# Side-chain changes in a minibinder against a DUF3421 protein

The target was a DUF3421 domain-containing protein from Schistosomatidae, possibly a single domain of a longer chain. Its site spanned strands, loops and an N-terminal helical region, mixing hydrophobic side chains, charged groups and exposed backbone.

Target sequence: MKHVNMEIYLLMAKIGKSVQIPLSWIPQSHGKYPENAISVGDGVFVVRSRFLNEMLPGKLVPKEGKCYCSHGGEEIELTEYEVLCDTSLHELGKGYEWVKSSGGEYPKRAIIAGIGSDGKPLYIAKGYVENNVCVGKLHEGHVCAYMPWGRRENPISDYEVLVWKKIKN

Starting 83-residue minibinder: MTKEEILEIMKKAIELYKKYLSTGNLSEEEQKEARELLKKYFELREEFTDEEIEEIAEKNFSERDENLFMSAFIDFQKPSFLQ

Predicted structure:
């Protein structure tokens, strides 16, 4: 298992004068996550994992030792994943936010986690299924986001999309 | 000078990142290229304001490609790309 040096990721976050790369994908497994992992609440975190020929955004549920992604109508369980971590520098401020969207729309500066087999981007979306917070995918060209929950891929029309934002000093 | 160079870097980064996302693999040569694109972009980026970069990107790239470009560097900064 690759040992992740958080210090080198933080150094890379500060490139140039006031420009930063405020996010990092950090490999983890079996429910583990770094201290600066981005949570969506209720012990659920933002991840992505490769399944077949796609890199899929999804949710990490550490209590269950695995992450979950949506694919082909199903909730896919995986034990190897990358955790999205906040590597923003204090002097540059927070470089990302969640933006409300609907109907397959996504805002400017939406972060791409993967690409579908059709060659179109997969964005990172969060929302609720039966009052459970989930992280899933927004597939460009589709009219909804998809959330892994209850062994299924759940379409939802109202969601939030993760975007990067410019840092101001 | 630098506007055409930064556009070429952006185009190349987008192409390389699409390959990385779809295949999960880049050759050692492609990993070196990704690292060099990151380094060169931020060196040249110093010559522009945020507003100038936004205008260049908006005039030359779709919103999808802008998103791909910015997302590419989230991955290209990985330690494996620094080797």
């Amino acid at each position: 298992m690759k040992h992740v040096n958080m210090e080198i990721y933080l150094l890379m976050a500060k490139i140039g004068k006031s420009v930063q790369i405020p996010l990092s994908w950090i490999p983890q497994s079996h429910g583990k996550y770094p201290e600066n992992a981005i949570s969506v609440g209720d012990g659920v975190f933002v991840v992505r994992s490769r399944f077949l020929n796609e890199m899929l955004p999804g949710k990490l549920v550490p209590k269950e030792g695995k992450c979950y992604c949506s694919h082909g109508g199903e909730e896919i369980e995986l034990t190897e994943y990358e955790v999205l971590c906040d590597t923003s520098l204090h002097e540059l401020g927070k470089g990302y936010e969640w933006v409300k969207s609907s109907g397959g729309e996504y805002p400017k500066r939406a972060i791409i986690a993967g690409i579908g087999s059709d060659g179109k981007p997969l964005y990172i979306a969060k929302g609720y299924v039966e009052n459970n917070v989930c992280v899933g995918k927004l597939h460009e060209g589709h009219v909804c986001a998809y959330m892994p929950w209850g062994r299924r891929e759940n379409p939802i029309s109202d969601y939030e999309v993760l975007v990067w934002k410019k840092i101001k000093n | 000078m630098t506007k055409e160079e930064i556009l070429e870097i952006m185009k190349k980064a987008i192409e390389l990142y699409k390959k990385y996302l779809s295949t999960g693999n880049l050759s050692e040569e492609e990993q070196k290229e990704a690292r060099e694109l990151l380094k060169k972009y931020f060196e040249l980026r110093e010559e522009f304001t945020d507003e100038e970069i936004e205008e260049i990107a908006e005039k030359n790239f779709s919103e999808r490609d802008e998103n791909l470009f910015m997302s590419a560097f989230i991955d290209f900064q990985k330690p494996s790309f620094l080797q």

All structures and binding outcomes were computed, not measured. Each trial changed binder residues in the best design so far, called the template, and was compared with it.

## Trial 1

The change p.Glu51Asp shortened a helix 3 residue that had no persistent contact with the target. Computed binding held level, and the template was kept. Aspartate made no lasting contact either, so side-chain length probably mattered little here.

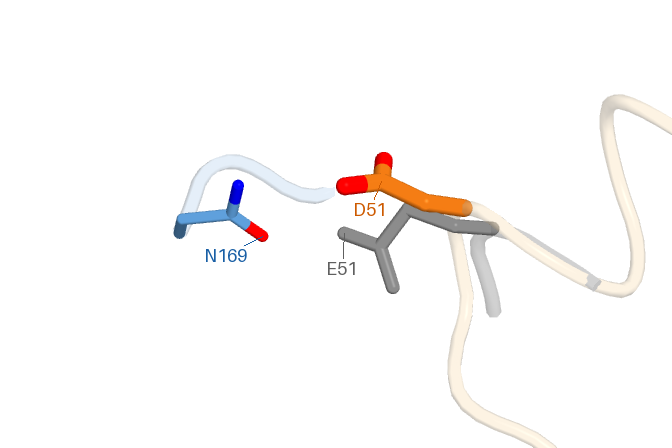
The change p.Glu51Asp near target Asn169, with the old side chain gray, the new one orange and target residues blue. Dashes in these pictures mark polar contacts in a single prediction; the text follows the consensus of the predictions, so the two can differ.

## Trial 2

In helix 2, p.Leu38Asp replaced a leucine that grazed target Met12 and Ile21. Computed binding went down sharply, and the change was dropped. Aspartate found no stable partner, and the binder's Ile74 lost target Trp25 while its Gln77 lost a hydrogen bond to target Ser24. A charge beside hydrophobic residues may have unsettled the surrounding interface.

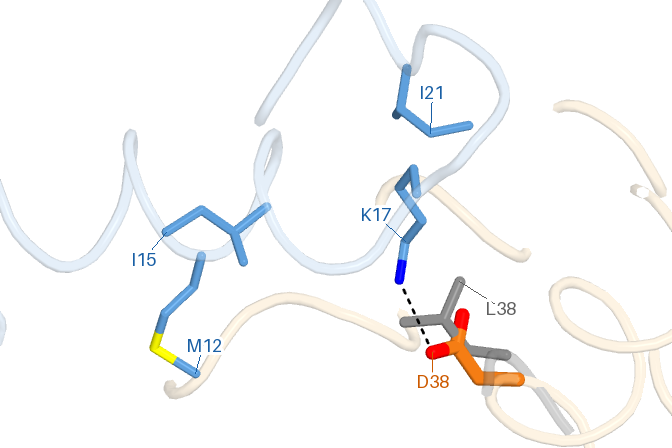
The change p.Leu38Asp with target Met12, Ile15, Lys17 and Ile21.

## Trial 3

This trial paired p.Leu21Tyr with p.Asp50Glu. Leu21, in helix 1, lay against target Gly114 and Ile115 and hydrogen-bonded through its backbone to target Arg50; Asp50, in helix 3, had no lasting contact.

The pair came out far behind in the prediction and was discarded. Tyrosine hydrogen-bonded to target Arg48 and the Ala113 backbone, but the Arg50 bond disappeared, the pose shifted, and binder Phe42 lost target Val19 and Ile21. Glu50 only brushed target Ser18. The bulky ring may have displaced the binder, although this trial did not isolate it.

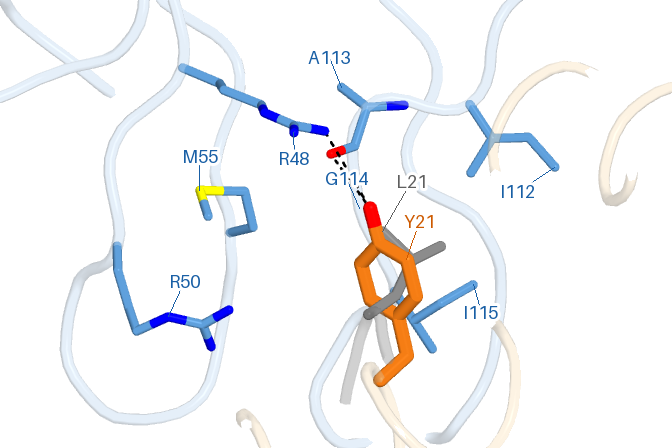
The change p.Leu21Tyr with target Arg48, Arg50, Ala113, Gly114 and Ile115.

## Trial 4

The changes were p.Tyr17Phe in helix 1 and p.Met70Gln in helix 4. Tyr17 lightly touched target Arg48 and Ile112, and Met70 rested on target Trp164.

Computed binding went up, and this design became the template. Phe17 settled against target Ile112, while Gln70 kept the Trp164 contact and added a hydrogen bond to it through its own backbone. Removing the hydroxyl plausibly suited a hydrophobic neighbor, but either change could have supplied the gain.

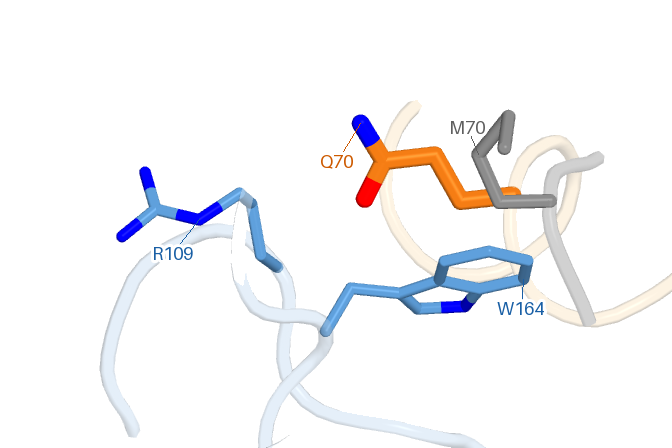
The change p.Met70Gln with target Arg109 and Trp164.

## Trial 5

This trial combined p.Leu21Gln, p.Gly24Ile, p.Glu58Asp and p.Arg64Ile. Leu21 contacted target Arg50, Gly114 and Ile115, and the loop residue Gly24 skimmed Arg50. Glu58 in helix 3 formed a salt bridge with target Lys108; Arg64 in helix 4 formed one with target Glu140 and also met Pro121.

Computed binding fell steeply, so the template stood. The binder adopted a different pose, in which Gln21 hydrogen-bonded to target Tyr9 and lost Gly114, and both salt bridges were gone. Weaker charge pairing and a polar residue at a hydrophobic contact may both have contributed.

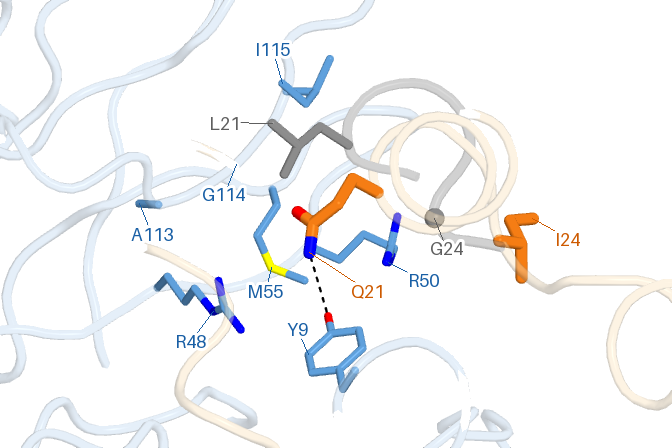
The changes p.Leu21Gln and p.Gly24Ile with target Tyr9, Arg50, Gly114 and Ile115.

## Trial 6

Here p.Asp50Glu was tested alone, at a residue that now grazed target Ile167. The prediction was essentially unchanged, and the template remained. Glutamate brushed target Ser18 instead. This tolerance pointed to p.Leu21Tyr as the likelier cause of the loss in trial 3.

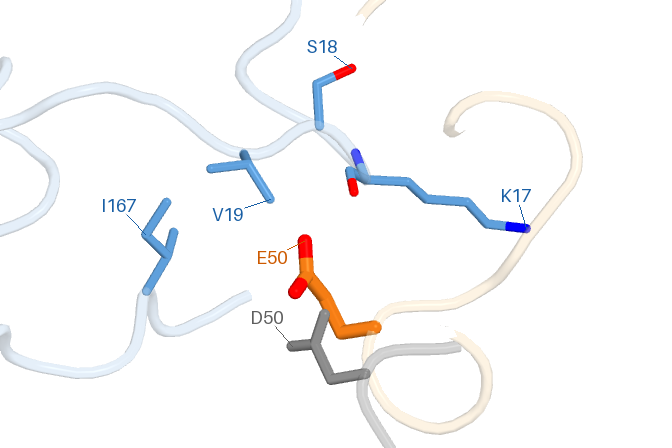
The change p.Asp50Glu with target Ser18 and Ile167.

## Trial 7

In helix 2, p.Glu46Ile replaced an acid in marginal contact with target Gly16, Lys17 and Ser18. The variant came out ahead in the prediction and was carried forward. Isoleucine nestled against target Met12. Binder Tyr41 gained target Ile21, which binder Leu38 released, and binder Phe42 traded target Ile15 for Ile8 and Tyr9. A nonpolar side chain probably seated this helix better against the target's hydrophobic N-terminal region.

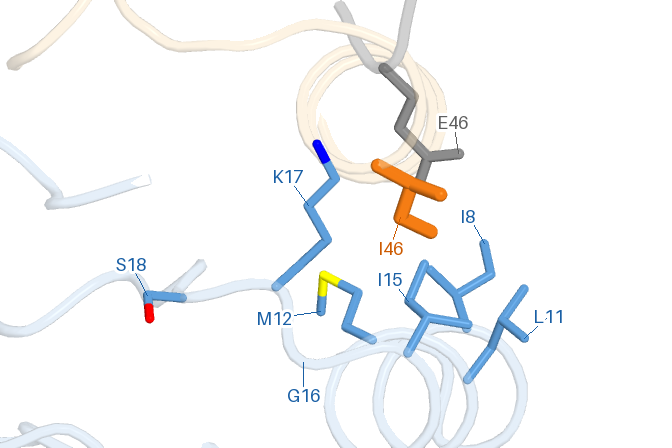
The change p.Glu46Ile with target Met12, Gly16, Lys17 and Ser18.

## Trial 8

The change p.Ser22Ala removed a hydroxyl from helix 1, where serine lightly touched target Arg50 and Ile115. Computed binding stayed about the same, and the change was not kept. Alanine made similarly faint contacts, now including target Asn53, suggesting that the hydroxyl contributed little.

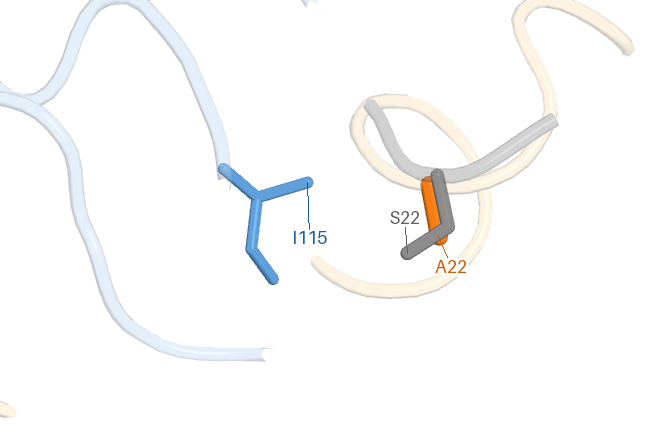
The change p.Ser22Ala with target Ile115.

## Trial 9

The changes p.Ser22Asp, p.Glu43Pro, p.Ile46Ala and p.Asn67Leu were made together. Ser22 skimmed target Arg50 and Ile115, Glu43 had no regular partner, and Ile46 rested on target Met12. Asn67, in helix 4, hydrogen-bonded to the backbone of target Arg109 and Ala110 and lay against Ile112.

The design fell far behind in the prediction and was set aside. No reliable pose emerged, so new contacts could not be assigned. Leucine cannot reproduce asparagine's side-chain hydrogen bonds, proline can disrupt helix 2, and alanine offers less hydrophobic surface; any of these might have been responsible.

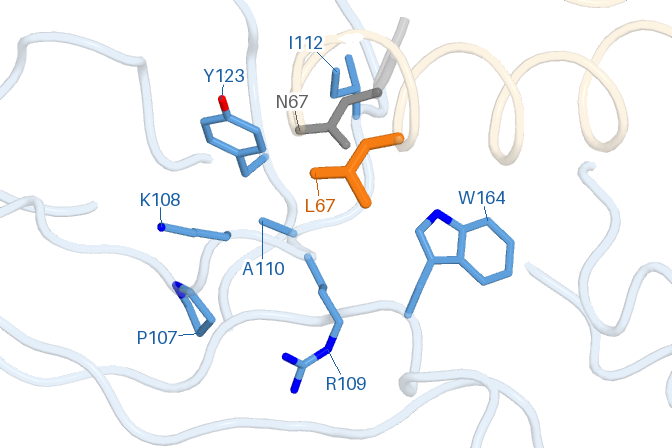
The change p.Asn67Leu with target Arg109, Ala110 and Ile112.

## Trial 10

This trial introduced p.Phe17Ala, p.Leu21Ala, p.Glu54Asp and p.Glu63Ile. Phe17 contacted target Ile112, and Leu21 met target Arg50, Gly114 and Ile115. Glu54 in helix 3 paired with target Lys166, while Glu63 in helix 4 hydrogen-bonded to the target's Lys108 backbone.

Computed binding went down substantially, leaving the template in place. Ala17 lost its contact, and Ala21 stayed against target Gly114 and Ile115 but exchanged the Arg50 bond for a backbone bond to Ile115. Asp54 kept its salt bridge, whereas Ile63 merely grazed target Tyr106. Reduced hydrophobic bulk and the lost Lys108 bond were plausible causes.

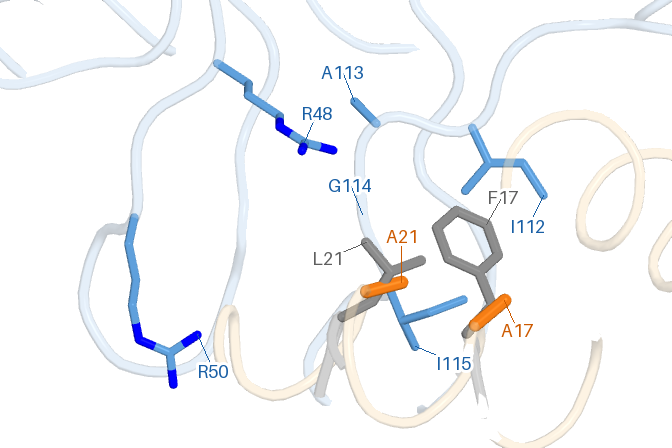
The changes p.Leu21Ala and p.Phe17Ala with target Arg50, Ile112, Gly114 and Ile115.

## Trial 11

The changes were p.Glu58Met and p.Phe73Asn. Glu58 formed a salt bridge with target Lys108, and Phe73, in helix 4, lightly touched target Ile21.

The pair came out far behind in the prediction and was not retained. In a different pose, Met58 grazed target Lys166, and Asn73 lay against target Gly16 and Lys17, hydrogen-bonding to the Gly16 backbone. Losing the charge pair or the hydrophobic ring may have undermined the original arrangement.

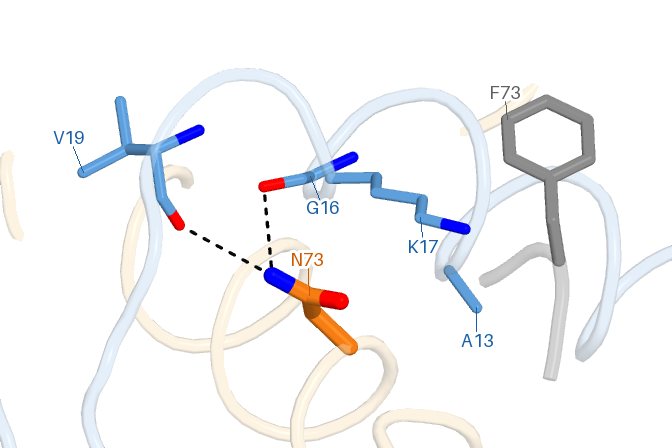
The change p.Phe73Asn with target Gly16 and Lys17, with the old binder laid onto the new pose.

## Trial 12

This trial combined p.Gly24Lys, p.Glu63Asp, p.Ile74Val and p.Asp75Gly. Gly24 skimmed target Arg50, and Glu63 bonded to the target's Lys108 backbone. In helix 4, Ile74 lay against target Leu23, Ile111 and Trp164, and Asp75 paired with target Arg48.

Computed binding dropped heavily, and the template stayed. The pose shifted: Asp63 formed a salt bridge with target Lys108, Val74 traded target Ile111 for Ser24 and Trp25, and binder Leu21 lost its bond to target Arg50. Gly75 gave up the Arg48 salt bridge and may also have loosened the helix, though no change was isolated.

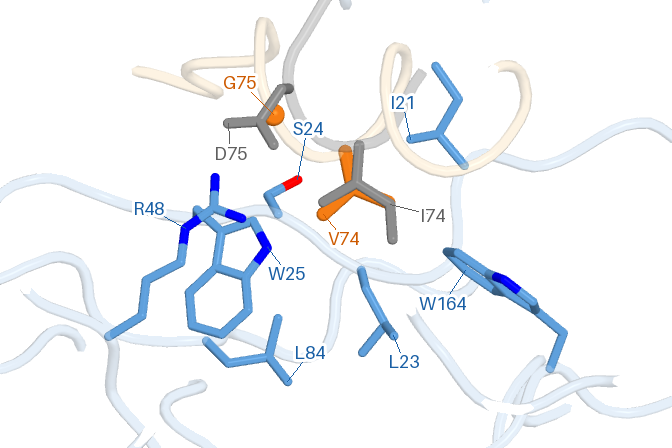
The changes p.Ile74Val and p.Asp75Gly with target Leu23, Trp25, Arg48 and Trp164.

## Trial 13

The changes were p.Ser22Ala, p.Glu63Lys, p.Gln70Leu and p.Lys78Ser. Ser22 brushed target Arg50 and Ile115, Glu63 bonded to the target's Lys108 backbone, and Gln70 contacted target Arg109 and Trp164. Lys78, in the loop after helix 4, paired with target Glu82 but sat near the like-charged target Arg48.

Computed binding went up, and the design became the template. Ala22 hydrogen-bonded through its backbone to target Arg50, Lys63 bonded to the target's Tyr106 backbone, and Leu70 kept glutamine's partners. Ser78 fitted against target Ser24 and Trp25, bonding to the Trp25 backbone. These bonds and relief of repulsion near Arg48 may have helped. Since p.Ser22Ala alone had been neutral, the gain probably involved the other changes.

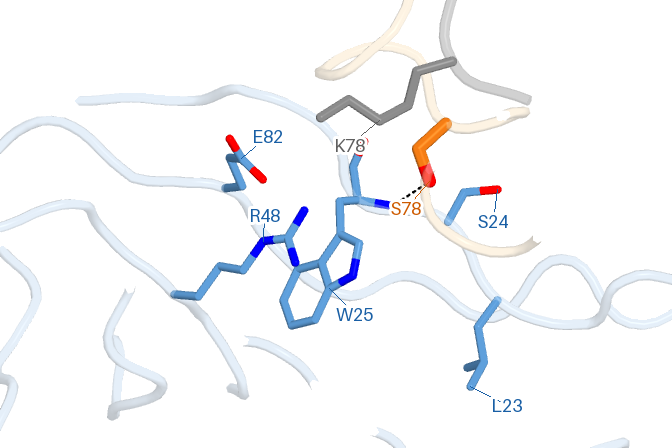
The change p.Lys78Ser with target Ser24, Trp25, Arg48 and Glu82.

## Trial 14

This trial introduced p.Ala22Leu, p.Gly24Ala, p.Leu68Ile and p.Leu70Ala. Ala22 bonded to target Arg50, which Gly24 grazed. In helix 4, Leu68 rested on target Ile112, and Leu70 on target Arg109 and Trp164.

The variant finished far behind in the prediction and was dropped. Leu22 met target Ile115 but lost the Arg50 bond, Ala24 pressed against Arg50, and Ile68 kept Ile112. Ala70 lost target Arg109, and binder Tyr41 lost target Trp164. Crowding near Arg50 or thinner packing around Trp164 could have explained the decline.

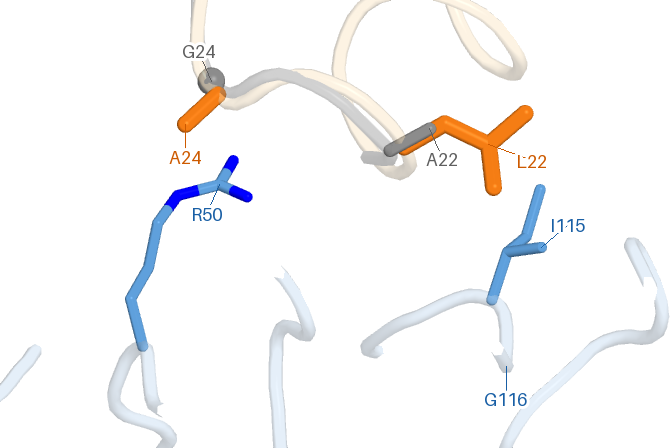
The changes p.Ala22Leu and p.Gly24Ala with target Arg50 and Ile115.

## Trial 15

The change p.Asp50Glu was tested on this template, where aspartate lightly touched target Lys166 and Ile167. Computed binding hardly moved, and aspartate was retained. Glutamate reached target Lys166 and formed a salt bridge with target Arg109, but a peripheral charge pair may have gained little over hydration.

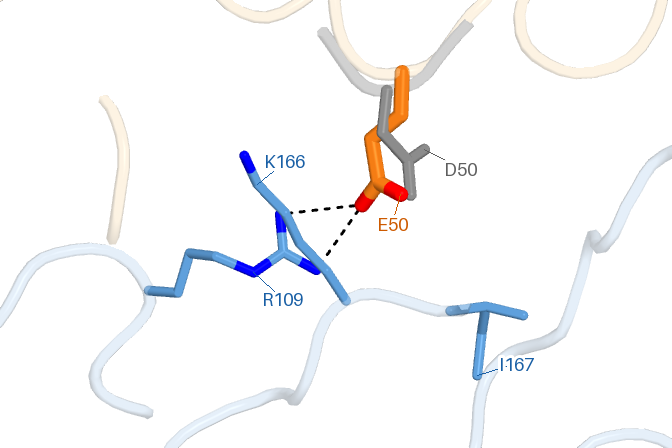
The change p.Asp50Glu with target Arg109, Lys166 and Ile167.

## Trial 16

The change p.Gln83Asn shortened the binder's C-terminal residue, which had no lasting target contact. The variant came out level in the prediction and was not adopted. Asparagine also stayed clear of the target, consistent with a position outside the interface.

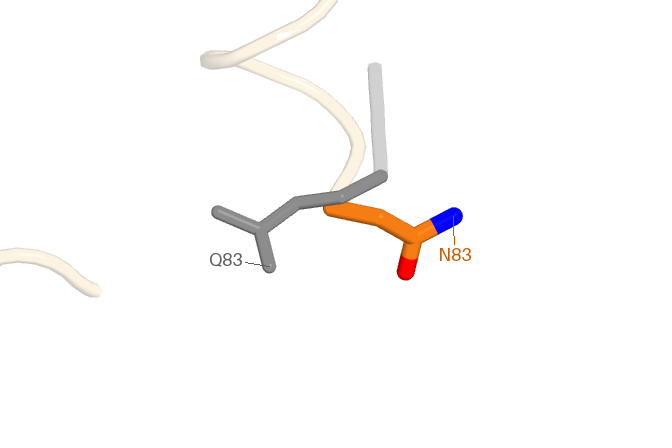
The change p.Gln83Asn, with no target residue close enough to be drawn.

## Trial 17

In helix 4, p.Glu66Lys and p.Phe73Leu replaced residues that grazed target Lys108 and Ile21, respectively. Computed binding was about unchanged, and the template was kept. Lys66 sat near the like-charged target Lys108, while Leu73 rested on target Trp164, which binder Tyr41 no longer reached. Gains and losses may have offset each other.

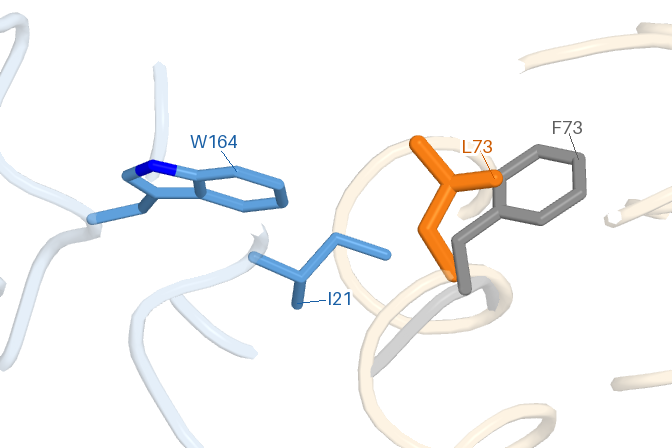
The change p.Phe73Leu with target Ile21 and Trp164.

## Final design and the target's preferences

The best design came from trial 13. Relative to the start, it carried p.Tyr17Phe, p.Ser22Ala, p.Glu46Ile, p.Glu63Lys, p.Met70Leu and p.Lys78Ser, and it came out far ahead in the prediction, with a confidently modelled interface.

Final sequence: MTKEEILEIMKKAIELFKKYLATGNLSEEEQKEARELLKKYFELRIEFTDEEIEEIAEKNFSKRDENLFLSAFIDFQSPSFLQ

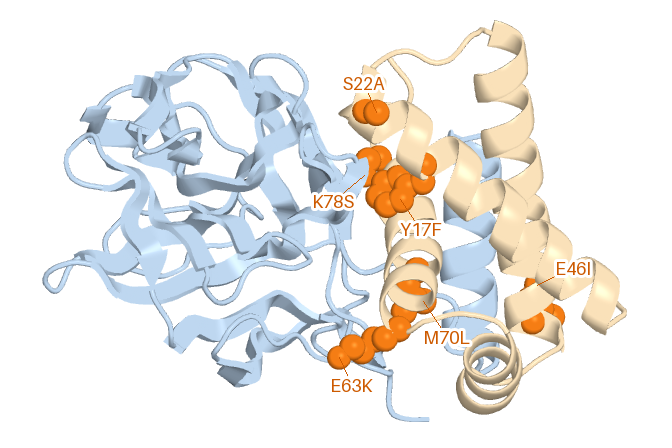
The whole final complex, with the target pale blue, the binder pale orange and side chains that differ from the start as orange spheres.

The predictions favored hydrophobic binder side chains along several patches: Phe17 and Leu68 on target Ile112, Leu21 on target Gly114 and Ile115, and Tyr41, Leu70 and Ile74 around target Trp164. Binder Phe42 and Ile46 covered the target's N-terminal region, with p.Glu46Ile the only isolated change that raised computed binding.

The favored design also met exposed target backbone with polar side chains: Lys63 at target Tyr106, Asn67 at Pro107, Arg109 and Ala110, Ser71 at Ile112, Gln77 at Leu23, and Ser78 at Trp25. Binder Glu54, Glu58 and Asp75 supplied acids for target Lys108, Lys166 and Arg48. Most of these roles were inferred from contacts or combined changes.

The predictions disfavored aspartate at binder position 38 and, less certainly, replacing Leu21, Asn67 or the acids at 58 and 75, or enlarging Ala22 and Gly24. Conservative changes at binder positions 50, 51 and 83 offered no computed benefit, even when they added a salt bridge.